Mutating a minibinder against orotate phosphoribosyltransferase

Target sequence: MPNDSLMRDLYNIGAIKFGTFTLKSGITSPIYIDLRLIISVPSLLSCIADAIWNRINSLPKDLLCGVPYTALPMATAISLKHQIPMVMRRKEKKEYGTKQAIEGLYKAGQRCLIIEDLVTSGASVFETIRPLQAEGIEVCDIAVLLDRQQGAKEKLEKEGYRLHSVLTITDLLTSLESQGVVTGEIVQNVQQFIKQNHFSIT

Starting binder: MKRPKTPEARRLFADLKLLAPLLLDSELFEDYNEYRDAEFIVVAMSGAFDRGERAPAELRRNLVETAARVARRAERKARRRAR

Here is the predicted structure of the unmutated complex.
Amino acid sequence: MPNDSLMRDLYNIGAIKFGTFTLKSGITSPIYIDLRLIISVPSLLSCIADAIWNRINSLPKDLLCGVPYTALPMATAISLKHQIPMVMRRKEKKEYGTKQAIEGLYKAGQRCLIIEDLVTSGASVFETIRPLQAEGIEVCDIAVLLDRQQGAKEKLEKEGYRLHSVLTITDLLTSLESQGVVTGEIVQNVQQFIKQNHFSIT
Amino acid sequence: MKRPKTPEARRLFADLKLLAPLLLDSELFEDYNEYRDAEFIVVAMSGAFDRGERAPAELRRNLVETAARVARRAERKARRRAR
Repeated sequence: MPNDSLMRDLYNIGAIKFGTFTLKSGITSPIYIDLRLIISVPSLLSCIADAIWNRINSLPKDLLCGVPYTALPMATAISLKHQIPMVMRRKEKKEYGTKQAIEGLYKAGQRCLIIEDLVTSGASVFETIRPLQAEGIEVCDIAVLLDRQQGAKEKLEKEGYRLHSVLTITDLLTSLESQGVVTGEIVQNVQQFIKQNHFSIT
Repeated sequence: MKRPKTPEARRLFADLKLLAPLLLDSELFEDYNEYRDAEFIVVAMSGAFDRGERAPAELRRNLVETAARVARRAERKARRRAR
């Protein structure tokens, strides 16, 4: 199946862990995901760029924009491989100079495809959409490596955007179970956790 | 999403709606993990609310403490711009 080896690789580098994790907030989670680790494995980063490209190659796009900062390596890899210009959202507004929220070369009316590594609520994607639209850049499509299925897709689609995921948390759990990495009990625990922790507040 | 039915649920809903925009503003956090934890507090509270459950006291405390931290950071950022 496509992406089975990608999901195994993410597990093997420790980007995905199962167990009992106490977050800084005190919340206990049966799964821990840190996709920042992919930058240390260039062959995996390249594979991820290809997997994202397979999802987006037919979509209209004049520009790419990676959600700062963790999606910038993936967006850059795609930009270089396929010669699609990038722009970047500045995380902090500039109070001097041009005062532009978007870095790079662009024109109003261009279409930008947003790249993100991981979505939970979708909030960081909206933070990137708004400054792009303020500059007259059209946004319709967002591509993500991993959708946690905790509300982001529903929120984005309600607002008229399309979310294209390489992986969902369901795909990940199903693949790793079939590969013998995790038990059905672990899968059920994670699925329960995700259902219980779902963002729907507008 | 379910409409709140008890006084406690109505207070939680109001708190969440008021504070969620602050916790979901990644520009108010310097640490990626701190932001992800704040995002998760909002997601967990939203989920509890959708199920009609009382949010655990710890989770409500985490919301308030995180919101206070974010507010102090926003104040410091405003002072730096004024210099």

The target is orotate phosphoribosyltransferase, an enzyme of pyrimidine synthesis. The site spans its strand and loop residues from L23 to I27, a loop and helix from T120 to R130, and the tail from Q196 to I201. The 83-residue binder meets it mainly through the second of three helices. All structures and binding changes here come from computation, with no experiment behind them. Each round mutates the best design so far, called the parent.

What does Y35R, in the binder's second helix, do?

Prediction: It ranks lower and is dropped. The tyrosine only grazes the target's A123 and S124. The arginine variant has no reliable pose, so its contacts cannot tell us why.

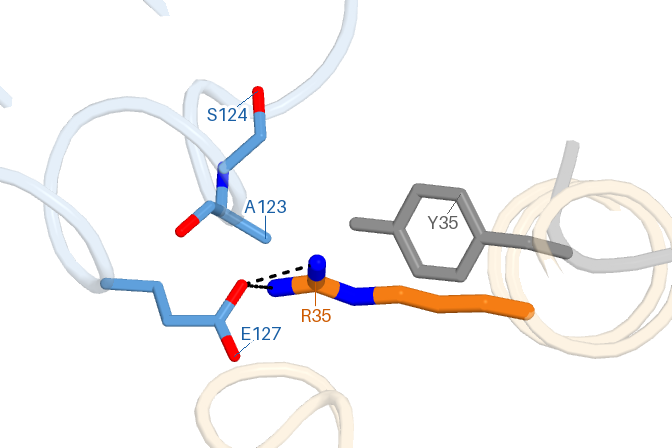
Y35R near the target's A123, S124 and E127, with the old side chain gray, the new one orange and target residues blue. Dashes in these pictures mark polar contacts in a single prediction; some don't hold up in repeat predictions, and the text doesn't count them.

How about S26D, in the loop between the binder's first two helices?

Prediction: The variant falls far behind, and serine stays. S26 hydrogen bonds to the target's E127 through both backbone and side chain. The variant cannot be placed with confidence, but a likely problem is that aspartate trades a hydrogen bond donor for a negative charge beside a glutamate.

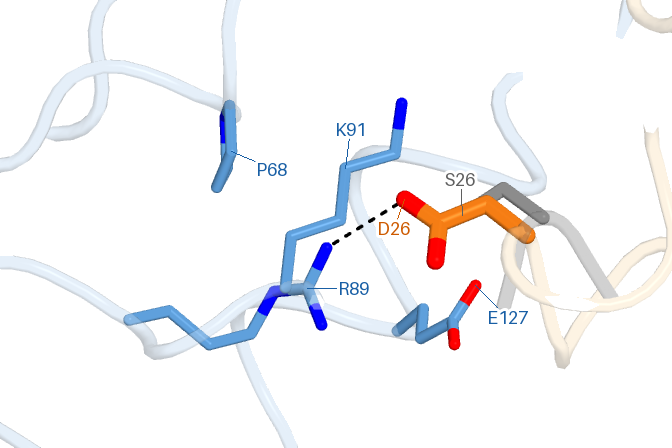
S26D with the target's R89, K91 and E127.

What happens with F40L, in the second helix?

Prediction: It comes out ahead and becomes the parent. The phenylalanine lies against the target's L23, I27, F193 and N197, while leucine keeps only L23. Elsewhere, the binder's Y35 gains a hydrogen bond to the backbone of target S124, and its E27 loses a salt bridge to target R89. Perhaps a smaller, still hydrophobic side chain lets the helix settle more comfortably.

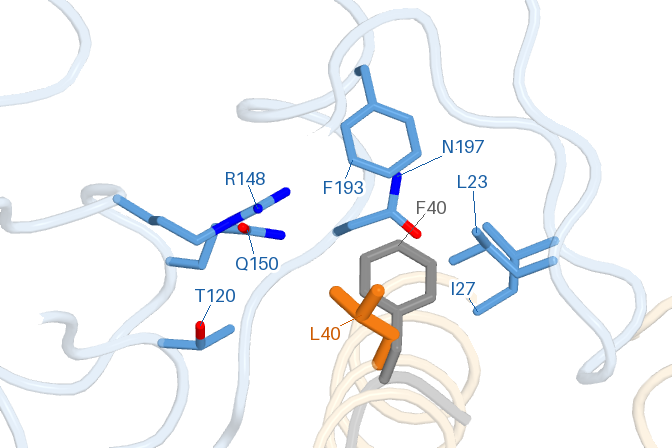
F40L among the target's L23, I27, F193 and N197.

How does Y35R fare on this parent?

Prediction: It ranks lower, so tyrosine remains. Arginine still rests on the target's S124 and makes a salt bridge with E127. However, it gives up the hydrogen bond to S124 and sits near the target's positive K91, and the binder's R36 loses a salt bridge to target D117. These costs may outweigh the new charge pair.

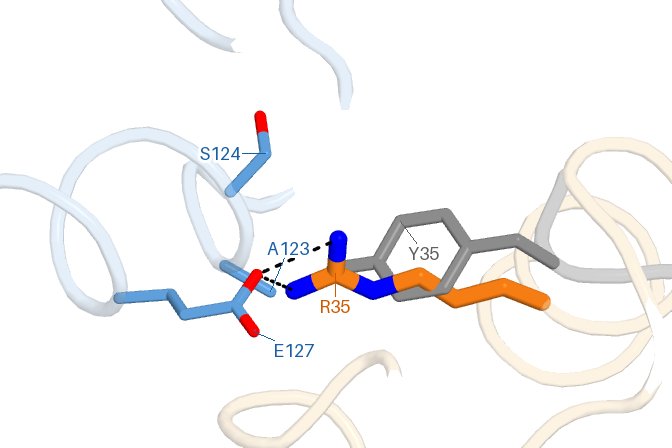
Y35R beside the target's A123, S124 and E127.

What about L18R in the first helix, together with E27D in the loop after it?

Prediction: The pair ranks about level with the parent and is not kept. Neither residue at binder position 18 touches the target consistently. The binder's E27 rests against target E92, whereas the shorter aspartate forms salt bridges with R89 and K91 but comes near the negative E127. The binder's Y35 also lets go of target S124, so gains and losses may cancel.

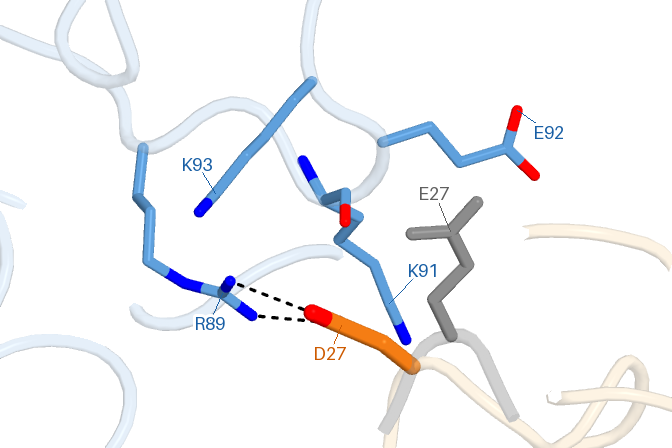
E27D with the target's R89, K91, E92 and K93.

What does L40D do in the second helix?

Prediction: This variant is predicted to bind far more weakly, and leucine stays. Where leucine packs against the target's L23, aspartate only brushes L23, S25 and I27. A charge is probably a poor match for these largely hydrophobic neighbors, since it must shed water with little in return.

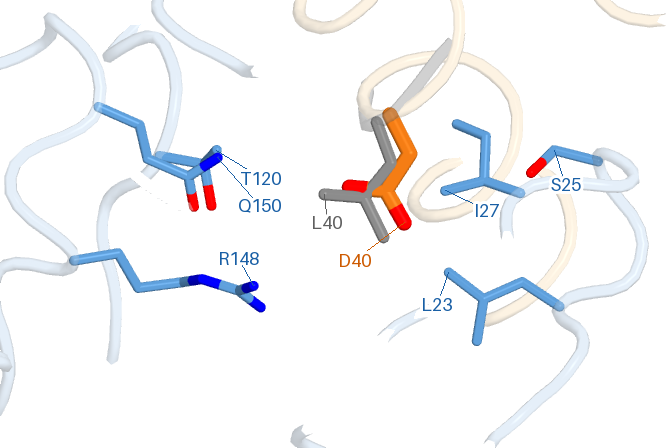
L40D near the target's L23, S25 and I27.

And V42L, two residues along the helix?

Prediction: It ranks far lower and is discarded. Valine sits against F199 in the target's tail, and the leucine variant yields no dependable pose. Both side chains are hydrophobic, which suggests that the space is sensitive to size or shape.

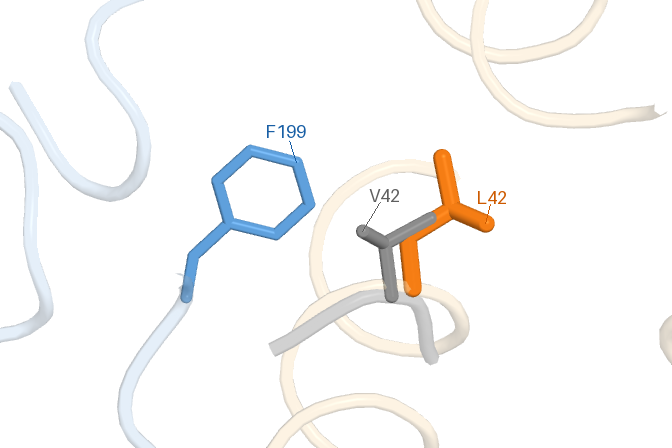
V42L next to the target's F199.

What comes of L40W combined with N62Q, in the third helix?

Prediction: The pair lands far behind the parent, which stands. In the parent, L40 touches the target's L23, and N62 hydrogen bonds to the backbone of target S25. The variant's pose is too uncertain to read. Tryptophan may crowd the interface, or the longer glutamine may overshoot its partner, and this round cannot separate the two.

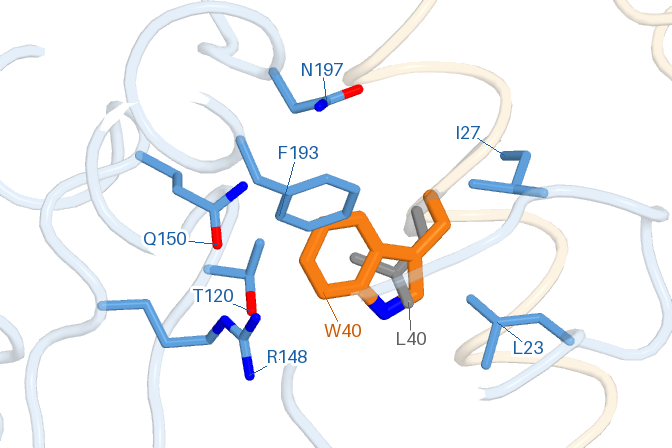
L40W with the target's L23, I27, F193 and N197.

How about K5R, near the binder's N-terminus?

Prediction: It comes out behind and is dropped. Both side chains are positive, and neither holds a contact with the target. The binder's Y35 and R81 lose packing against target S124 and K93 respectively, but nothing at the mutated position explains the result.

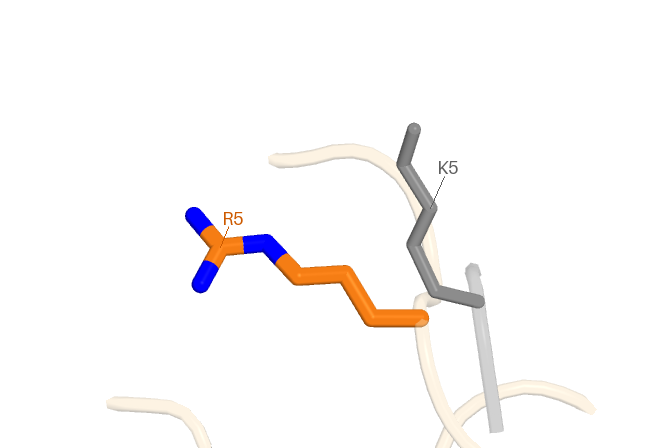
K5R, with no target residue close enough to draw.

What does P21E, in the first helix, do?

Prediction: The variant ranks higher and takes over as parent, carrying F40L with it. Neither proline nor glutamate makes a lasting target contact, though the binder's E58 now touches target G26. The contacts offer no clear cause. Glutamate may suit the helix better, or feel a distant attraction to the target's R130.

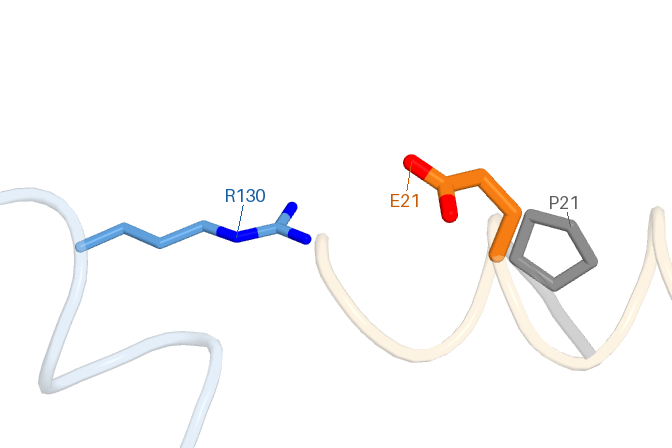
P21E and the target's R130.

What about R80E, near the end of the third helix?

Prediction: The ranking is essentially unchanged, and arginine stays. Neither side chain engages the target steadily, which may be why reversing the charge matters so little. The binder's A20 picks up a contact with target F199, with no evident benefit.

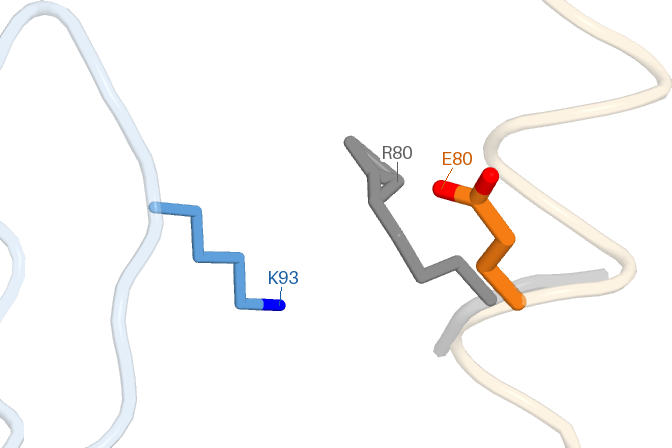
R80E and the target's K93.

What happens when L24D, in the first helix, is paired with L40V?

Prediction: Together they rank far lower, and both are rejected. The binder's L24 packs against target A123 and R130. Aspartate forms a salt bridge and a backbone hydrogen bond with R130 but leaves A123. At position 40, valine packs on the target's L23 and I27, which leucine only skims in this parent. Lost hydrophobic cover on A123, or valine's lower preference for helices, could be responsible, but neither mutation is tested alone.

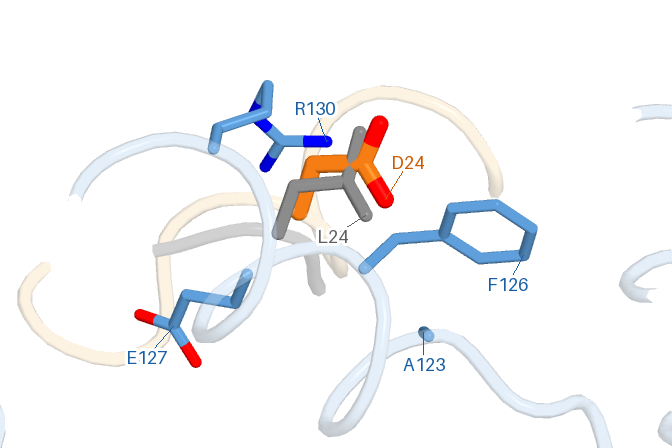
L24D with the target's A123, F126, E127 and R130.

How does A44Y, in the second helix, fare?

Prediction: It comes out behind, so alanine remains. Alanine touches the target's I27, and tyrosine reaches N197 as well. Meanwhile, the binder's S46 loses its hydrogen bond to the backbone of target H198, and its E58 leaves target G26. The bulky ring may nudge the helix out of position.

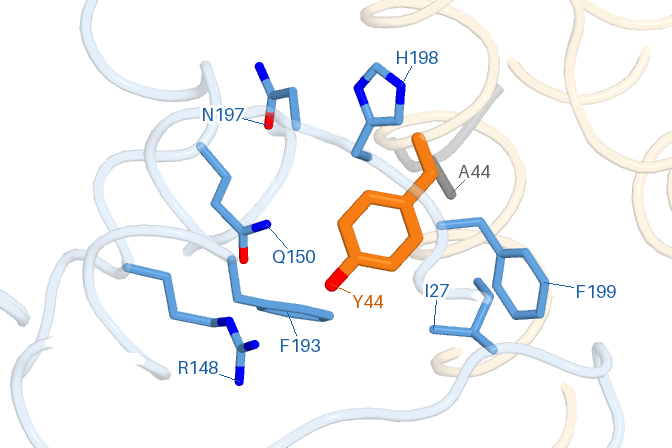
A44Y among the target's I27, F193, N197 and H198.

What about Y35R together with R54P, in the loop between the second and third helices?

Prediction: The pair comes out ahead, and both mutations are kept. Arginine replaces the tyrosine's hydrogen bond to target S124 with packing on that residue and a salt bridge to E127. The binder's R36 trades its salt bridge with target D117 for a hydrogen bond and packing with target Y32. Position 54 has no stable target contact either way, though proline may stiffen the loop. Y35R alone ranks lower on earlier parents, once with the same salt bridge, so the gain could depend on R54P, the inherited P21E, or the combination.

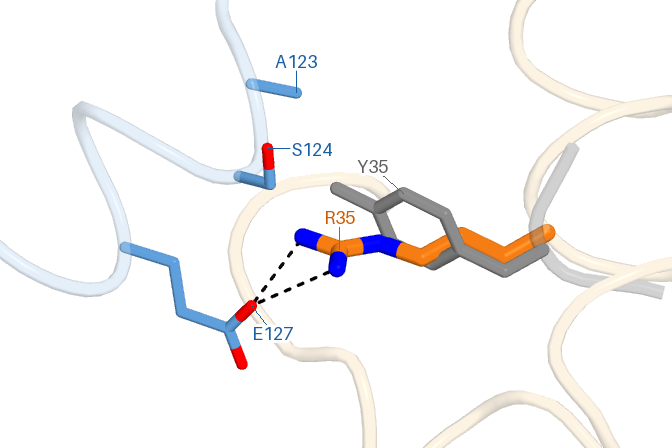
Y35R with the target's A123, S124 and E127.

What do D37N and E39M, both in the second helix, do together?

Prediction: They fall far behind, and the parent is retained. D37 lightly touches the target's L23, K24 and S25. E39 packs against target T120 and S121 and hydrogen bonds to both the backbone and side chain of S121. The variant has no trustworthy pose. Methionine cannot match those hydrogen bonds, making it a plausible cause, but D37N also removes a negative charge near target K24 and may contribute.

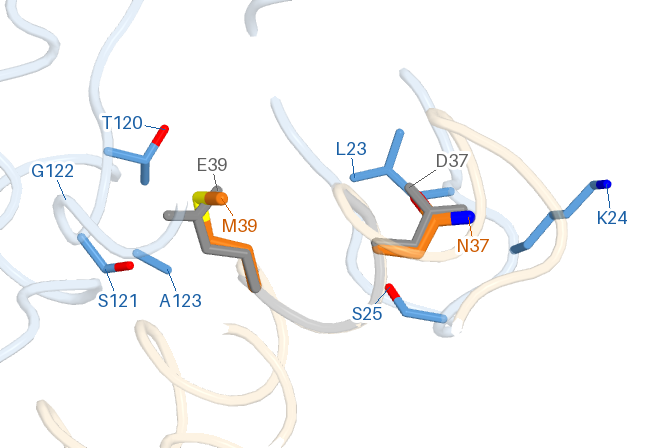
E39M and D37N, laid onto the earlier design's pose, near the target's K24, S25, T120 and S121.

The best design overall carries P21E, Y35R, F40L and R54P. It ranks far higher than the start, and its modelled interface is confident.

Final binder: MKRPKTPEARRLFADLKLLAELLLDSELFEDYNERRDAELIVVAMSGAFDRGEPAPAELRRNLVETAARVARRAERKARRRAR

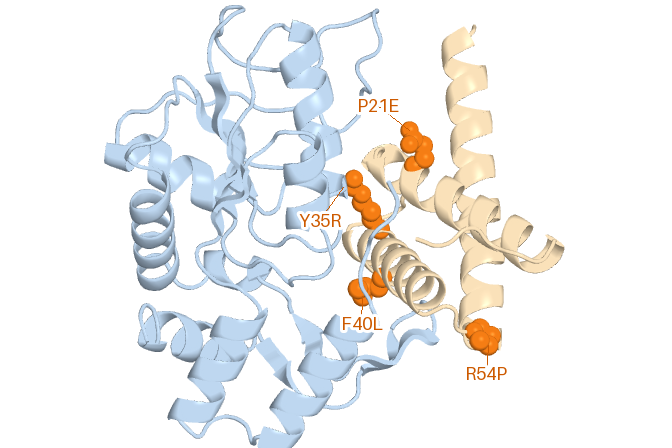
The whole final complex, with the target pale blue, the binder pale orange and side chains that differ from the start as orange spheres.

So what does this target want? The predictions favor a central helix that presents modest hydrophobic side chains: leucine at binder position 40 against target L23, valine at 42 against F199, and alanine at 44. The binder's L16, A20 and L24 add hydrophobic cover on target I201, F199 and A123 respectively.

Around that packing, the favored design keeps well-placed polar groups. The binder's S26 hydrogen bonds to target E127, its E39 to target S121, and its N62 to the backbone of target S25, although the last two are only mutated in pairs. The binder's V43, S46, D50 and R51 hold the target's tail and go untested. Arginine at binder position 35 pairs with target E127, but comes out ahead only in a design that also has E21 and P54.

The predictions argue against aspartate at binder positions 26 and 40, and against the extra bulk of leucine at 42 or tyrosine at 44. They also caution against judging a mutation by its new salt bridge, since several variants gain one without ranking any higher.